Biochemist: The target is a BolA family transcriptional regulator from Gammaproteobacteria: MSIQQSINASLKESFNPTELIIKNQSHLHKNHDEYRENSHFSVTIVSKCFEGISRINRHKMVYNSLRALLKKNIHALKIKAMTPQEYS

The starting nanobody, numbered sequentially along its chain, is: QVQLQESGGGLVQPGGSLRLSCAASGSYSLSNLAGWYRQAPGKQREQVATIFKDGIAFYADSVKGRFTISRDNAKNTVYLQMNSLKPEDTAVYYCNAPYREPGQPSDFSWGQGTQVTVSS

Co-folded model of the target and the binder:
């Protein structure tokens, strides 16, 4: 299973999102000292799980769901975590 | 289908404590994220606390320091220990976990809830 497929599966299991968009953005960081394949991802996730939760805690929850993958290969995540109401 | 059953609510005086329990029926395991929510009359349902299988927990600011969420993965059960209760905590409390079934699952499956009333 690819890293992107693992991100998708973990986030679906944790948040059952109504929208989930994952982009591999590693190629945009080729010139950085930390460059590696499958190292930089952007995640847009929409879930009712985020209702009543601060944006900081939404980020922490997403990071916690992906903790094992962050230890392995993912160097950076851009996270946009919204409720369905915020996304419409 | 997963069916969640809340229990442990009741009437208590301000400053009192209650412990809520939530059990998942059948052989279905609770998902990686489970939580407690509440709905007061005339208000929208709001999240109170969430917890992952690894025990990491997140709280709404209004309950932080007073409420503690925990889970027993072997029993498929999530708990909410509520201390220092205030009249503002009066609500129907629901537990929920995101649905993992393939296809078109509901984002949340809500049970009947358990009433918590904090009143002199």
């Amino acid at each position: 299973m690819s890293i992107q497929q693992s991100i998708n599966a973990s986030l679906k299991e944790s948040f059952n999102p109504t929208e989930l968009i994952i982009k591999n953005q590693s190629h945009l960081h080729k010139n950085h000292d930390e460059y590696r394949e499958n190292s930089h991802f952007s995640v847009t996730i929409v879930s009712k799980c985020f209702e009543g939760i601060s944006r900081i805690n939404r980020h922490k929850m997403v990071y916690n769901s992906l903790r094992a993958l962050l230890k392995k290969n993912i160097h950076a995540l851009k996270i946009k975590a919204m409720t369905p109401q915020e996304y419409s | 289908q997963v069916q969640l059953q809340e229990s442990g609510g009741g009437l208590v005086q301000p400053g009192g404590s209650l412990r809520l329990s939530c059990a998942a029926s059948g052989s279905y395991s609770l998902s990686n994220l489970a939580g407690w929510y509440r709905q007061a009359p005339g208000k929208q349902r709001e999240q109170v606390a969430t917890i992952f299988k690894d025990g990491i927990a997140f709280y709404a600011d209004s309950v932080k320091g007073r409420f503690t969420i925990s889970r027993d993965n072997a029993k498929n059960t999530v708990y909410l220990q509520m201390n220092s209760l205030k009249p503002e905590d009066t609500a129907v409390y629901y537990c929920n976990a995101p649905y993992r079934e393939p296809g078109q699952p509901s984002d949340f499956s809500w049970g009947q809830g358990t009433q918590v009333t904090v009143s002199s």

Structural biologist: All structures and binding outcomes here are computed, not measured.

Biochemist: Suppose F52->Y, I56->G and F58->L are present in CDR2. Does the nanobody become a poorer binder?

Structural biologist: Yes, it is predicted to be poorer. The binder's F52 and F58 both rest against the target's helical M61. In the variant the pose shifts, neither replacement reaches M61, and G56 gives up the contact with target N64. Uncovering that hydrophobic methionine may be the cost. The starting design stays the template.

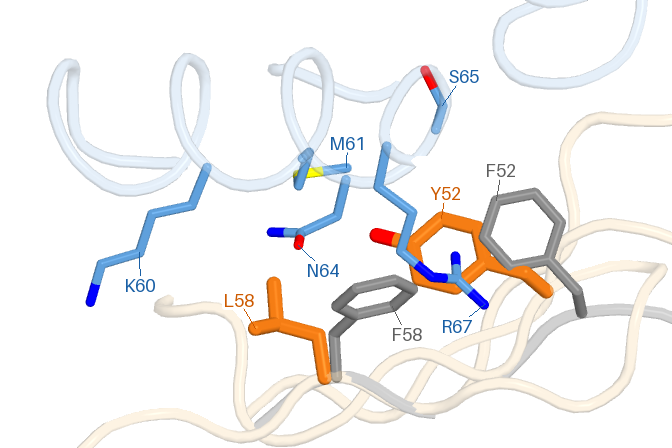
F52->Y and F58->L near target K60, M61 and N64, with the old binder laid onto the new pose, old side chains gray, new ones orange and target residues blue. In every panel, a dashed line is a polar contact in that particular model; the description keeps to bonds found in a majority of the models.

Biochemist: Rate T50->A with D54->V as positive, negative or null for affinity.

Structural biologist: Negative, the prediction says. Binder position 50 only grazes target M61 either way, but D54 forms a salt bridge with target R67 that uncharged valine cannot. That loss is the likelier cause.

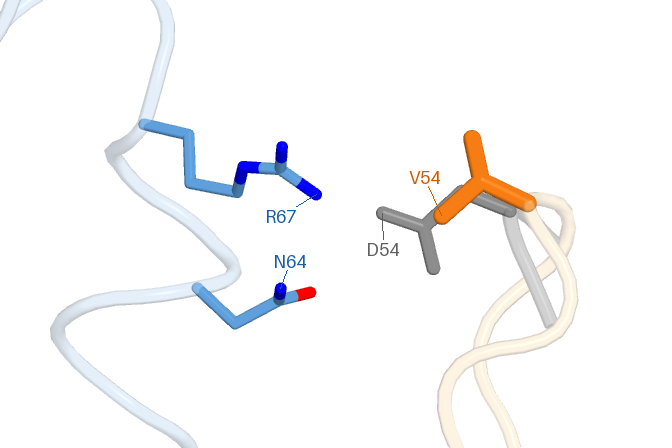
D54->V near target N64 and R67.

Biochemist: Does the variant with F58->W and P105->S bind more tightly than the template?

Structural biologist: No, predicted binding is weaker. The template's F58 lies against target N57, K60 and M61, while P105 in CDR3 makes no stable contact. Tryptophan may be too bulky there, but the variant cannot be placed reliably, so the cause is uncertain.

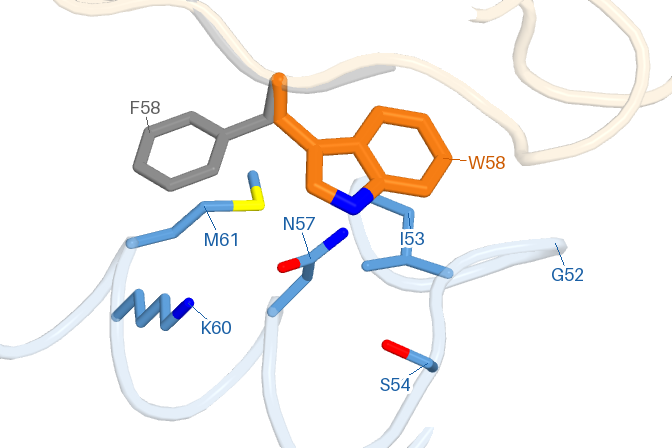
F58->W near target N57, K60 and M61, with the variant laid onto the earlier pose.

Biochemist: Can you tell me whether L30->F with P98->M improves or worsens binding?

Structural biologist: It greatly improves predicted binding, and this becomes the template. CDR1 position 30 has no lasting contact before or after. In CDR3, P98 touches target F15, N16 and C49, whereas M98 keeps only N16. Elsewhere, the binder's Y37 meets target I53, its T50 meets M61, and its Q47 forms a backbone hydrogen bond with G52. The binder may settle better without the rigid proline, but the mutated residues' own contacts don't explain the gain.

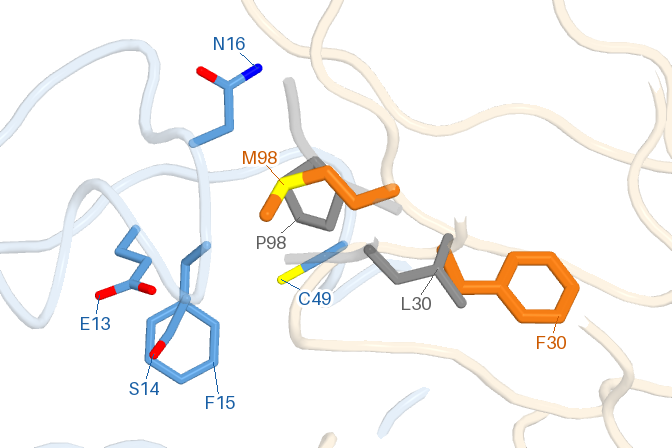
P98->M and L30->F near target E13, F15, N16 and C49.

Biochemist: Would L33->K with F52->Y be a step backward?

Structural biologist: Yes, modelled binding worsens sharply. The binder's L33 sits on a hydrophobic patch formed by target F15, C49 and M61. K33 loses C49, and Y52 loses F15. Both gain hydrogen bonds to the target's backbone, but these probably cannot repay putting a charge and a hydroxyl against a greasy surface.

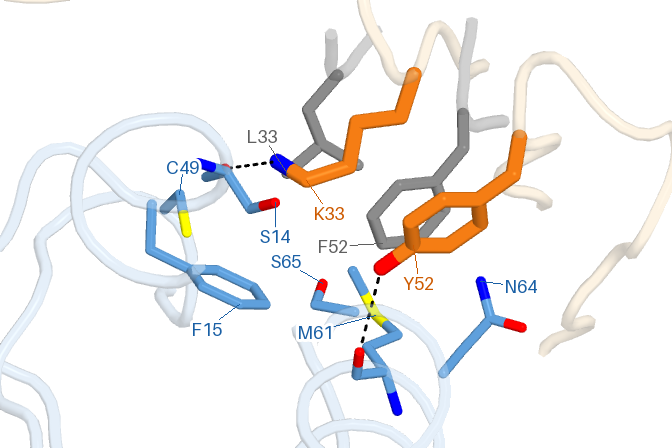
L33->K and F52->Y near target S14, F15, C49 and M61.

Biochemist: Estimate whether S31->I, L33->W and I56->T together improve, impair or maintain binding.

Structural biologist: They are expected to improve it, and all carry forward into the template. The binder's W33 trades contact with target F15 and M61 for a hydrogen bond to the S14 backbone, while keeping C49. Tryptophan may suit this spot because it donates a hydrogen bond without bringing a charge. Position 31 stays off the target, and T56 touches target N64 as isoleucine does. The binder's F30 and R100 also engage target E13, so the credit cannot be assigned to one mutation.

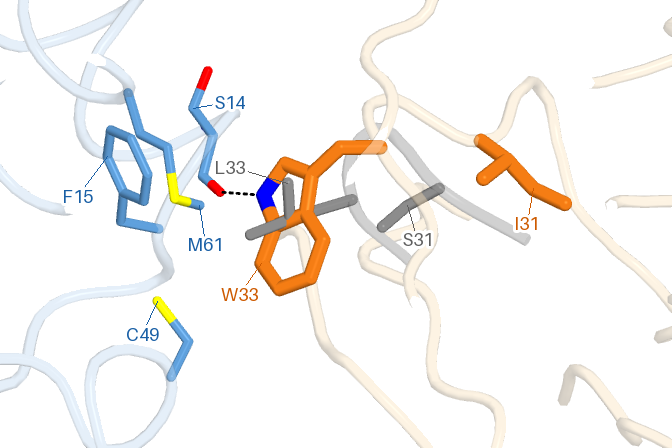
L33->W and S31->I near target S14, F15, C49 and M61.

Biochemist: Suppose F30->S and S106->A are present. Is this a poorer binder?

Structural biologist: No, it is predicted to be about as good, and the template stays. The binder's S30 only brushes target E13, where F30 lies against it. A106 loses serine's hydrogen bond to the E13 backbone, but still touches E13 and keeps its own backbone bond to target N16. The ring and the hydroxyl both look dispensable.

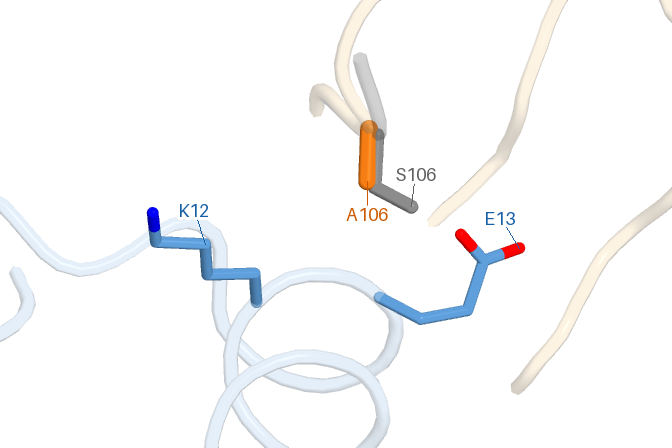
S106->A near target K12 and E13.

Biochemist: How do you rate M98->N with F108->L for affinity?

Structural biologist: Null, by prediction, so neither is kept. The template's M98 now lies across target S14, F15, N16 and C49, and the shorter asparagine hardly reaches that surface. Binder position 108 moves from target K48 to C49. New hydrogen bonds from the binder's N32 and S106 to the target's backbone may compensate.

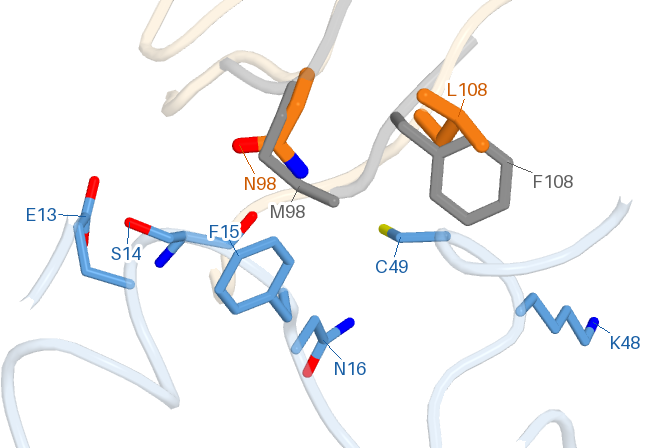
M98->N and F108->L near target F15, N16, K48 and C49.

Biochemist: Does the F52->Y, Y59->K variant bind the target more tightly?

Structural biologist: No, binding is computed to be much weaker. In the template, F52 touches target M61, and the backbone of Y59 hydrogen-bonds to target N57. No dependable pose emerges to explain the drop, though tyrosine at 52 is again part of a losing variant.

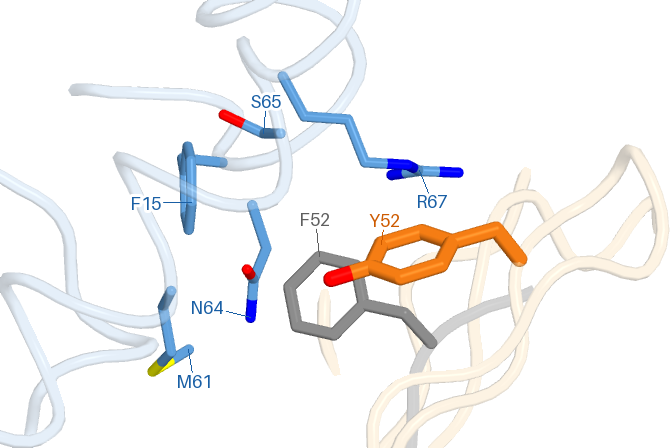
F52->Y near target F15, M61 and N64.

Biochemist: Does F52->M with S106->D improve or worsen binding?

Structural biologist: It worsens it considerably in the model. The binder's M52 keeps target M61 and adds F15, so it shows no obvious defect. D106 keeps the backbone bond to target N16 but loses its hold on E13, as does the binder's F30. Repulsion between aspartate and glutamate is a plausible reason.

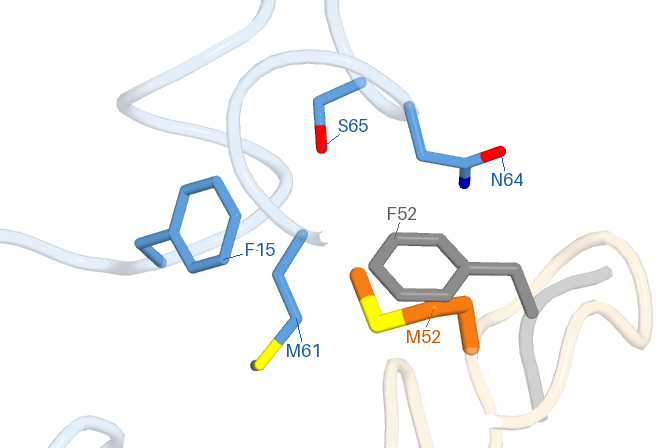
F52->M near target F15 and M61.

Biochemist: Would T56->Q with S106->D set the binder back?

Structural biologist: Yes, predicted binding falls a long way. The binder's Q56 touches target N64 just as threonine does. D106 again leaves target E13, and the binder's F30 and M98 lose contacts too. Since alanine is tolerated at 106, the shared pattern points to the negative charge more than the missing hydroxyl.

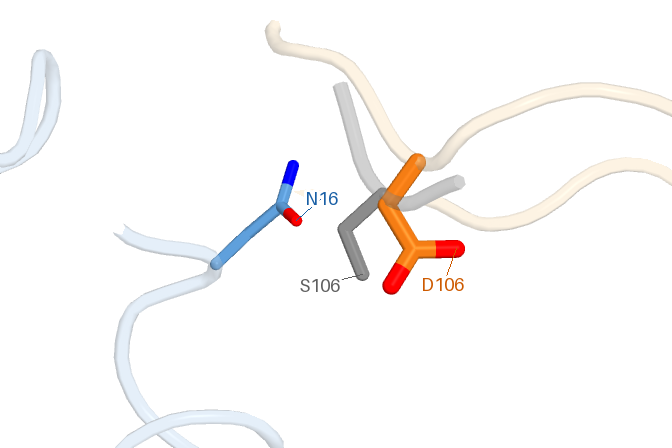
S106->D near target N16, with the old binder laid onto the new pose.

Biochemist: What is your estimate for F30->S, T56->I and S106->A together?

Structural biologist: They are expected to maintain binding, leaving the template unchanged. The binder's S30 and A106 loosen the contact with target E13 as before, and I56 still meets target N64. Only T56->I separates this from the earlier neutral pair, so threonine and isoleucine seem interchangeable here.

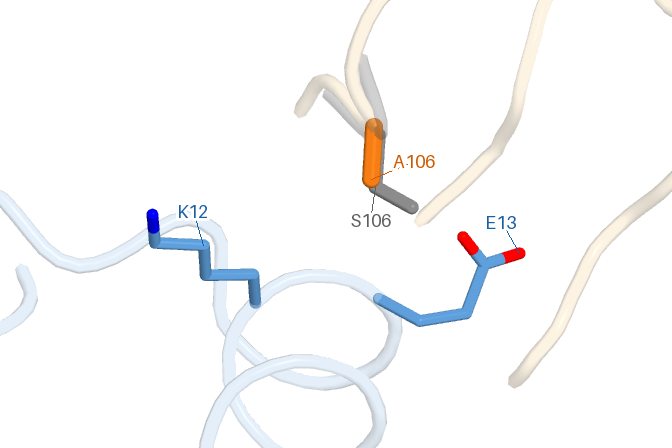
S106->A beside target K12 and E13.

Biochemist: Suppose W33->M, F52->N and D54->R are present. Does the binder become poorer?

Structural biologist: Yes, far poorer in the prediction. The binder's M33 loses target C49 and the hydrogen bond to S14, and N52 leaves M61. R54 cannot pair with the like-charged target R67 and bridges to E13 instead. The pose shifts, apparently because several anchors go at once.

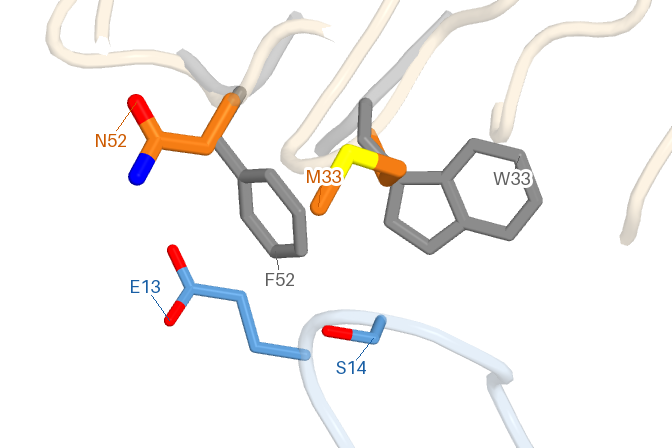
W33->M and F52->N near target E13 and S14, with the old binder laid onto the new pose.

Biochemist: Rate F52->W, F58->M and Y59->I as positive, negative or null.

Structural biologist: Strongly negative for predicted affinity. The binder's W52 moves from target M61 to N64, M58 keeps K60 but loses M61 and N64, and I59 loses the bond to N57. All the replacements are hydrophobic, which suggests that shape matters around M61 as well.

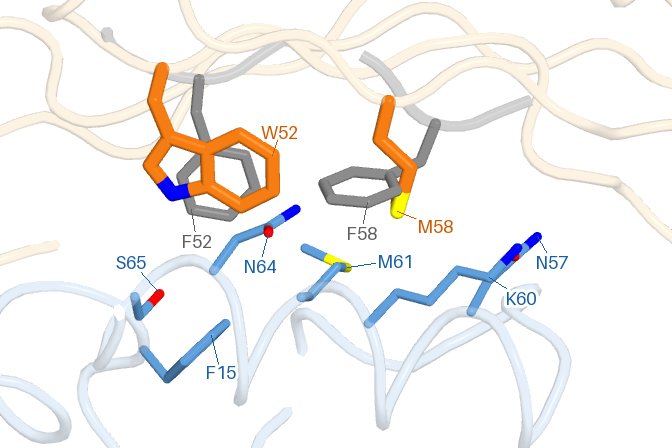
F52->W and F58->M near target K60, M61 and N64.

Biochemist: Does the N32->Y, D54->I variant bind more tightly than the template?

Structural biologist: No, modelled binding is weaker. The binder's Y32 exchanges contact with target S14 for a hydrogen bond and contact with E13, while F30 loses E13. I54 gives up the salt bridge to target R67, which again looks like the main expense.

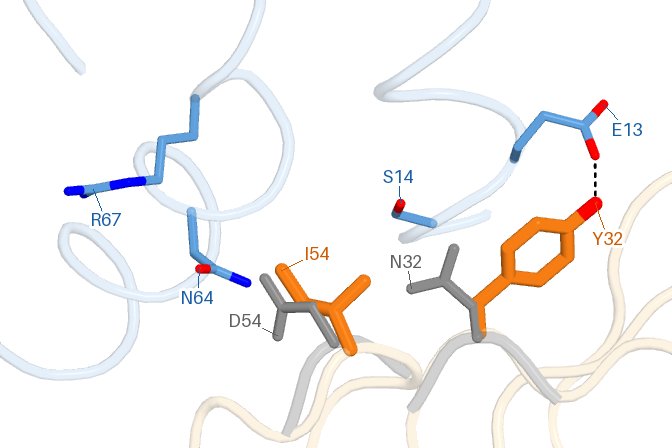
N32->Y and D54->I near target E13, S14 and R67.

Biochemist: Can you tell whether M98->P with E101->R helps or hurts?

Structural biologist: It hurts predicted binding. The restored proline only skims target E13 and S14, losing methionine's contact with F15, N16 and C49. Binder position 101 stays off the target, but the neighboring R100 loses its salt bridge to E13. Since asparagine is tolerated at 98, proline's stiffness or the added positive charge may be unsettling CDR3.

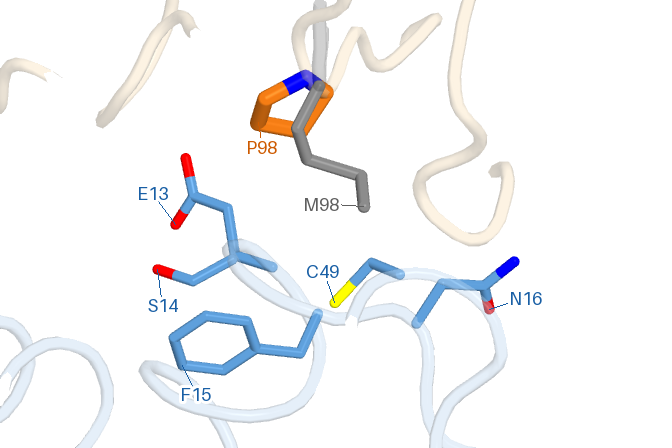
M98->P near target S14, F15, N16 and C49.

Biochemist: Would F30->Y with F58->N be a step backward?

Structural biologist: Yes, a large one by prediction, with no trustworthy pose. The template's F30 touches target E13 but has tolerated serine. I therefore suspect position 58, where a small polar asparagine is unlikely to replace a ring spanning target K60, M61 and N64.

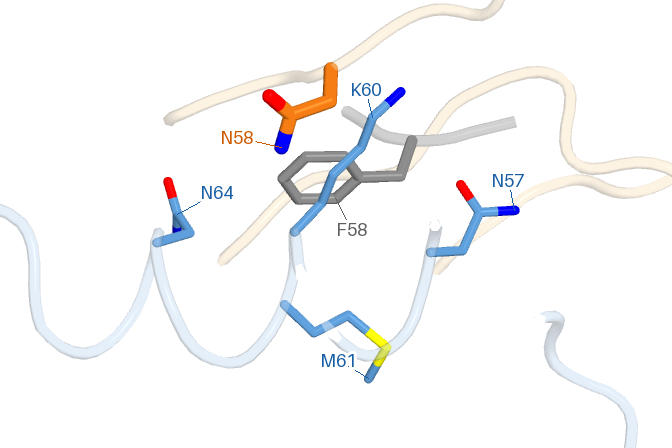
F58->N near target K60, M61 and N64.

Biochemist: Estimate whether D54->V with Y59->G improves, impairs or maintains binding.

Structural biologist: It is expected to impair it severely. The binder's V54 loses the salt bridge to target R67. G59 keeps the backbone bond to target N57, so the contacts don't fully explain the size of the drop. Removing the tyrosine may loosen CDR2.

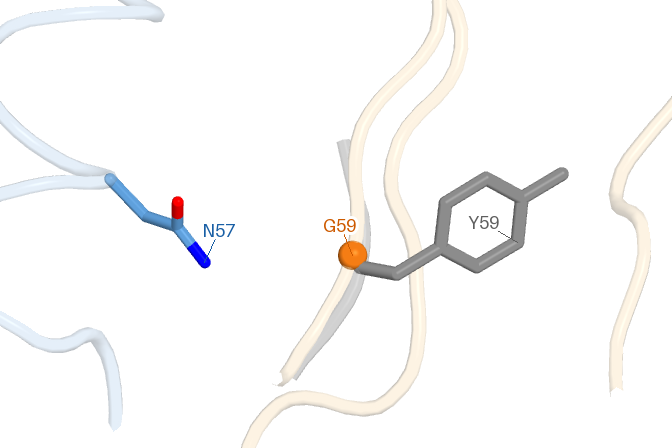
Y59->G near target N57.

Biochemist: Suppose A34->M and T50->V are present. Is the result a poorer binder?

Structural biologist: No, it is predicted to be better, and both are kept. The binder's T50 only grazes target M61, whereas V50 sits against it. Replacing a hydroxyl with a methyl plausibly suits the methionine. Position 34 has no stable target contact either way, though an indirect contribution is possible.

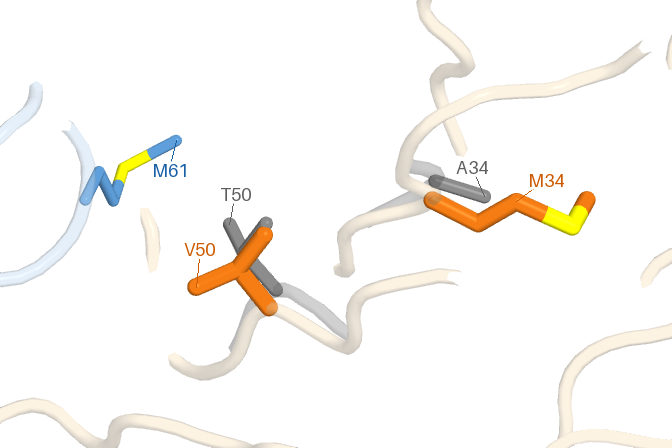
T50->V and A34->M near target M61.

Biochemist: Which design is best overall?

Structural biologist: That last variant, predicted to bind far better than the start. It carries L30->F, S31->I, L33->W, A34->M, T50->V, I56->T and P98->M: QVQLQESGGGLVQPGGSLRLSCAASGSYSFINWMGWYRQAPGKQREQVAVIFKDGTAFYADSVKGRFTISRDNAKNTVYLQMNSLKPEDTAVYYCNAMYREPGQPSDFSWGQGTQVTVSS

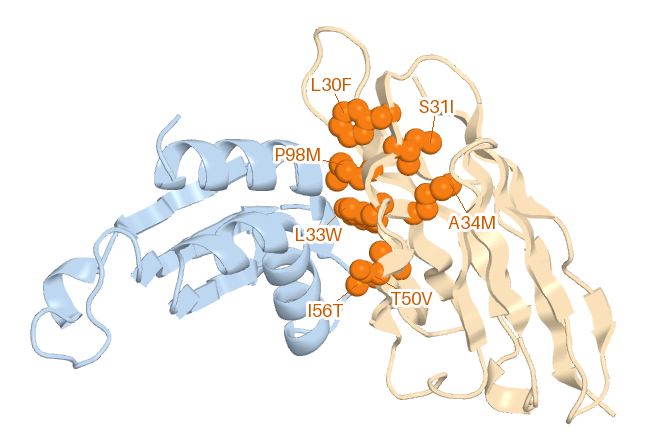
The final complex, with the target pale blue, the binder pale orange and side chains that differ from the start as orange spheres.

Biochemist: What does this target want from a binder?

Structural biologist: The predictions favor hydrophobic cover for target M61 and C49, with polar partners around the edge. In the best design, the binder's W33, V50, F52 and F58 surround M61, while W33, M98 and F108 meet C49. At the rim, the binder's D54 pairs with target R67 and R100 with E13, and the backbones of Q47, Y59 and S106 bond to target G52, N57 and N16.

The favored binder side chains are phenylalanine at 52 and 58, aspartate at 54, tryptophan at 33, valine at 50 and something small and uncharged at 106. Positions 30 and 56 are more forgiving. The predictions argue against lysine at 33, aspartate at 106, proline at 98, replacing Y59 and breaking the salt bridge to target R67. Because the mutations come in groups, each of these preferences is an inference.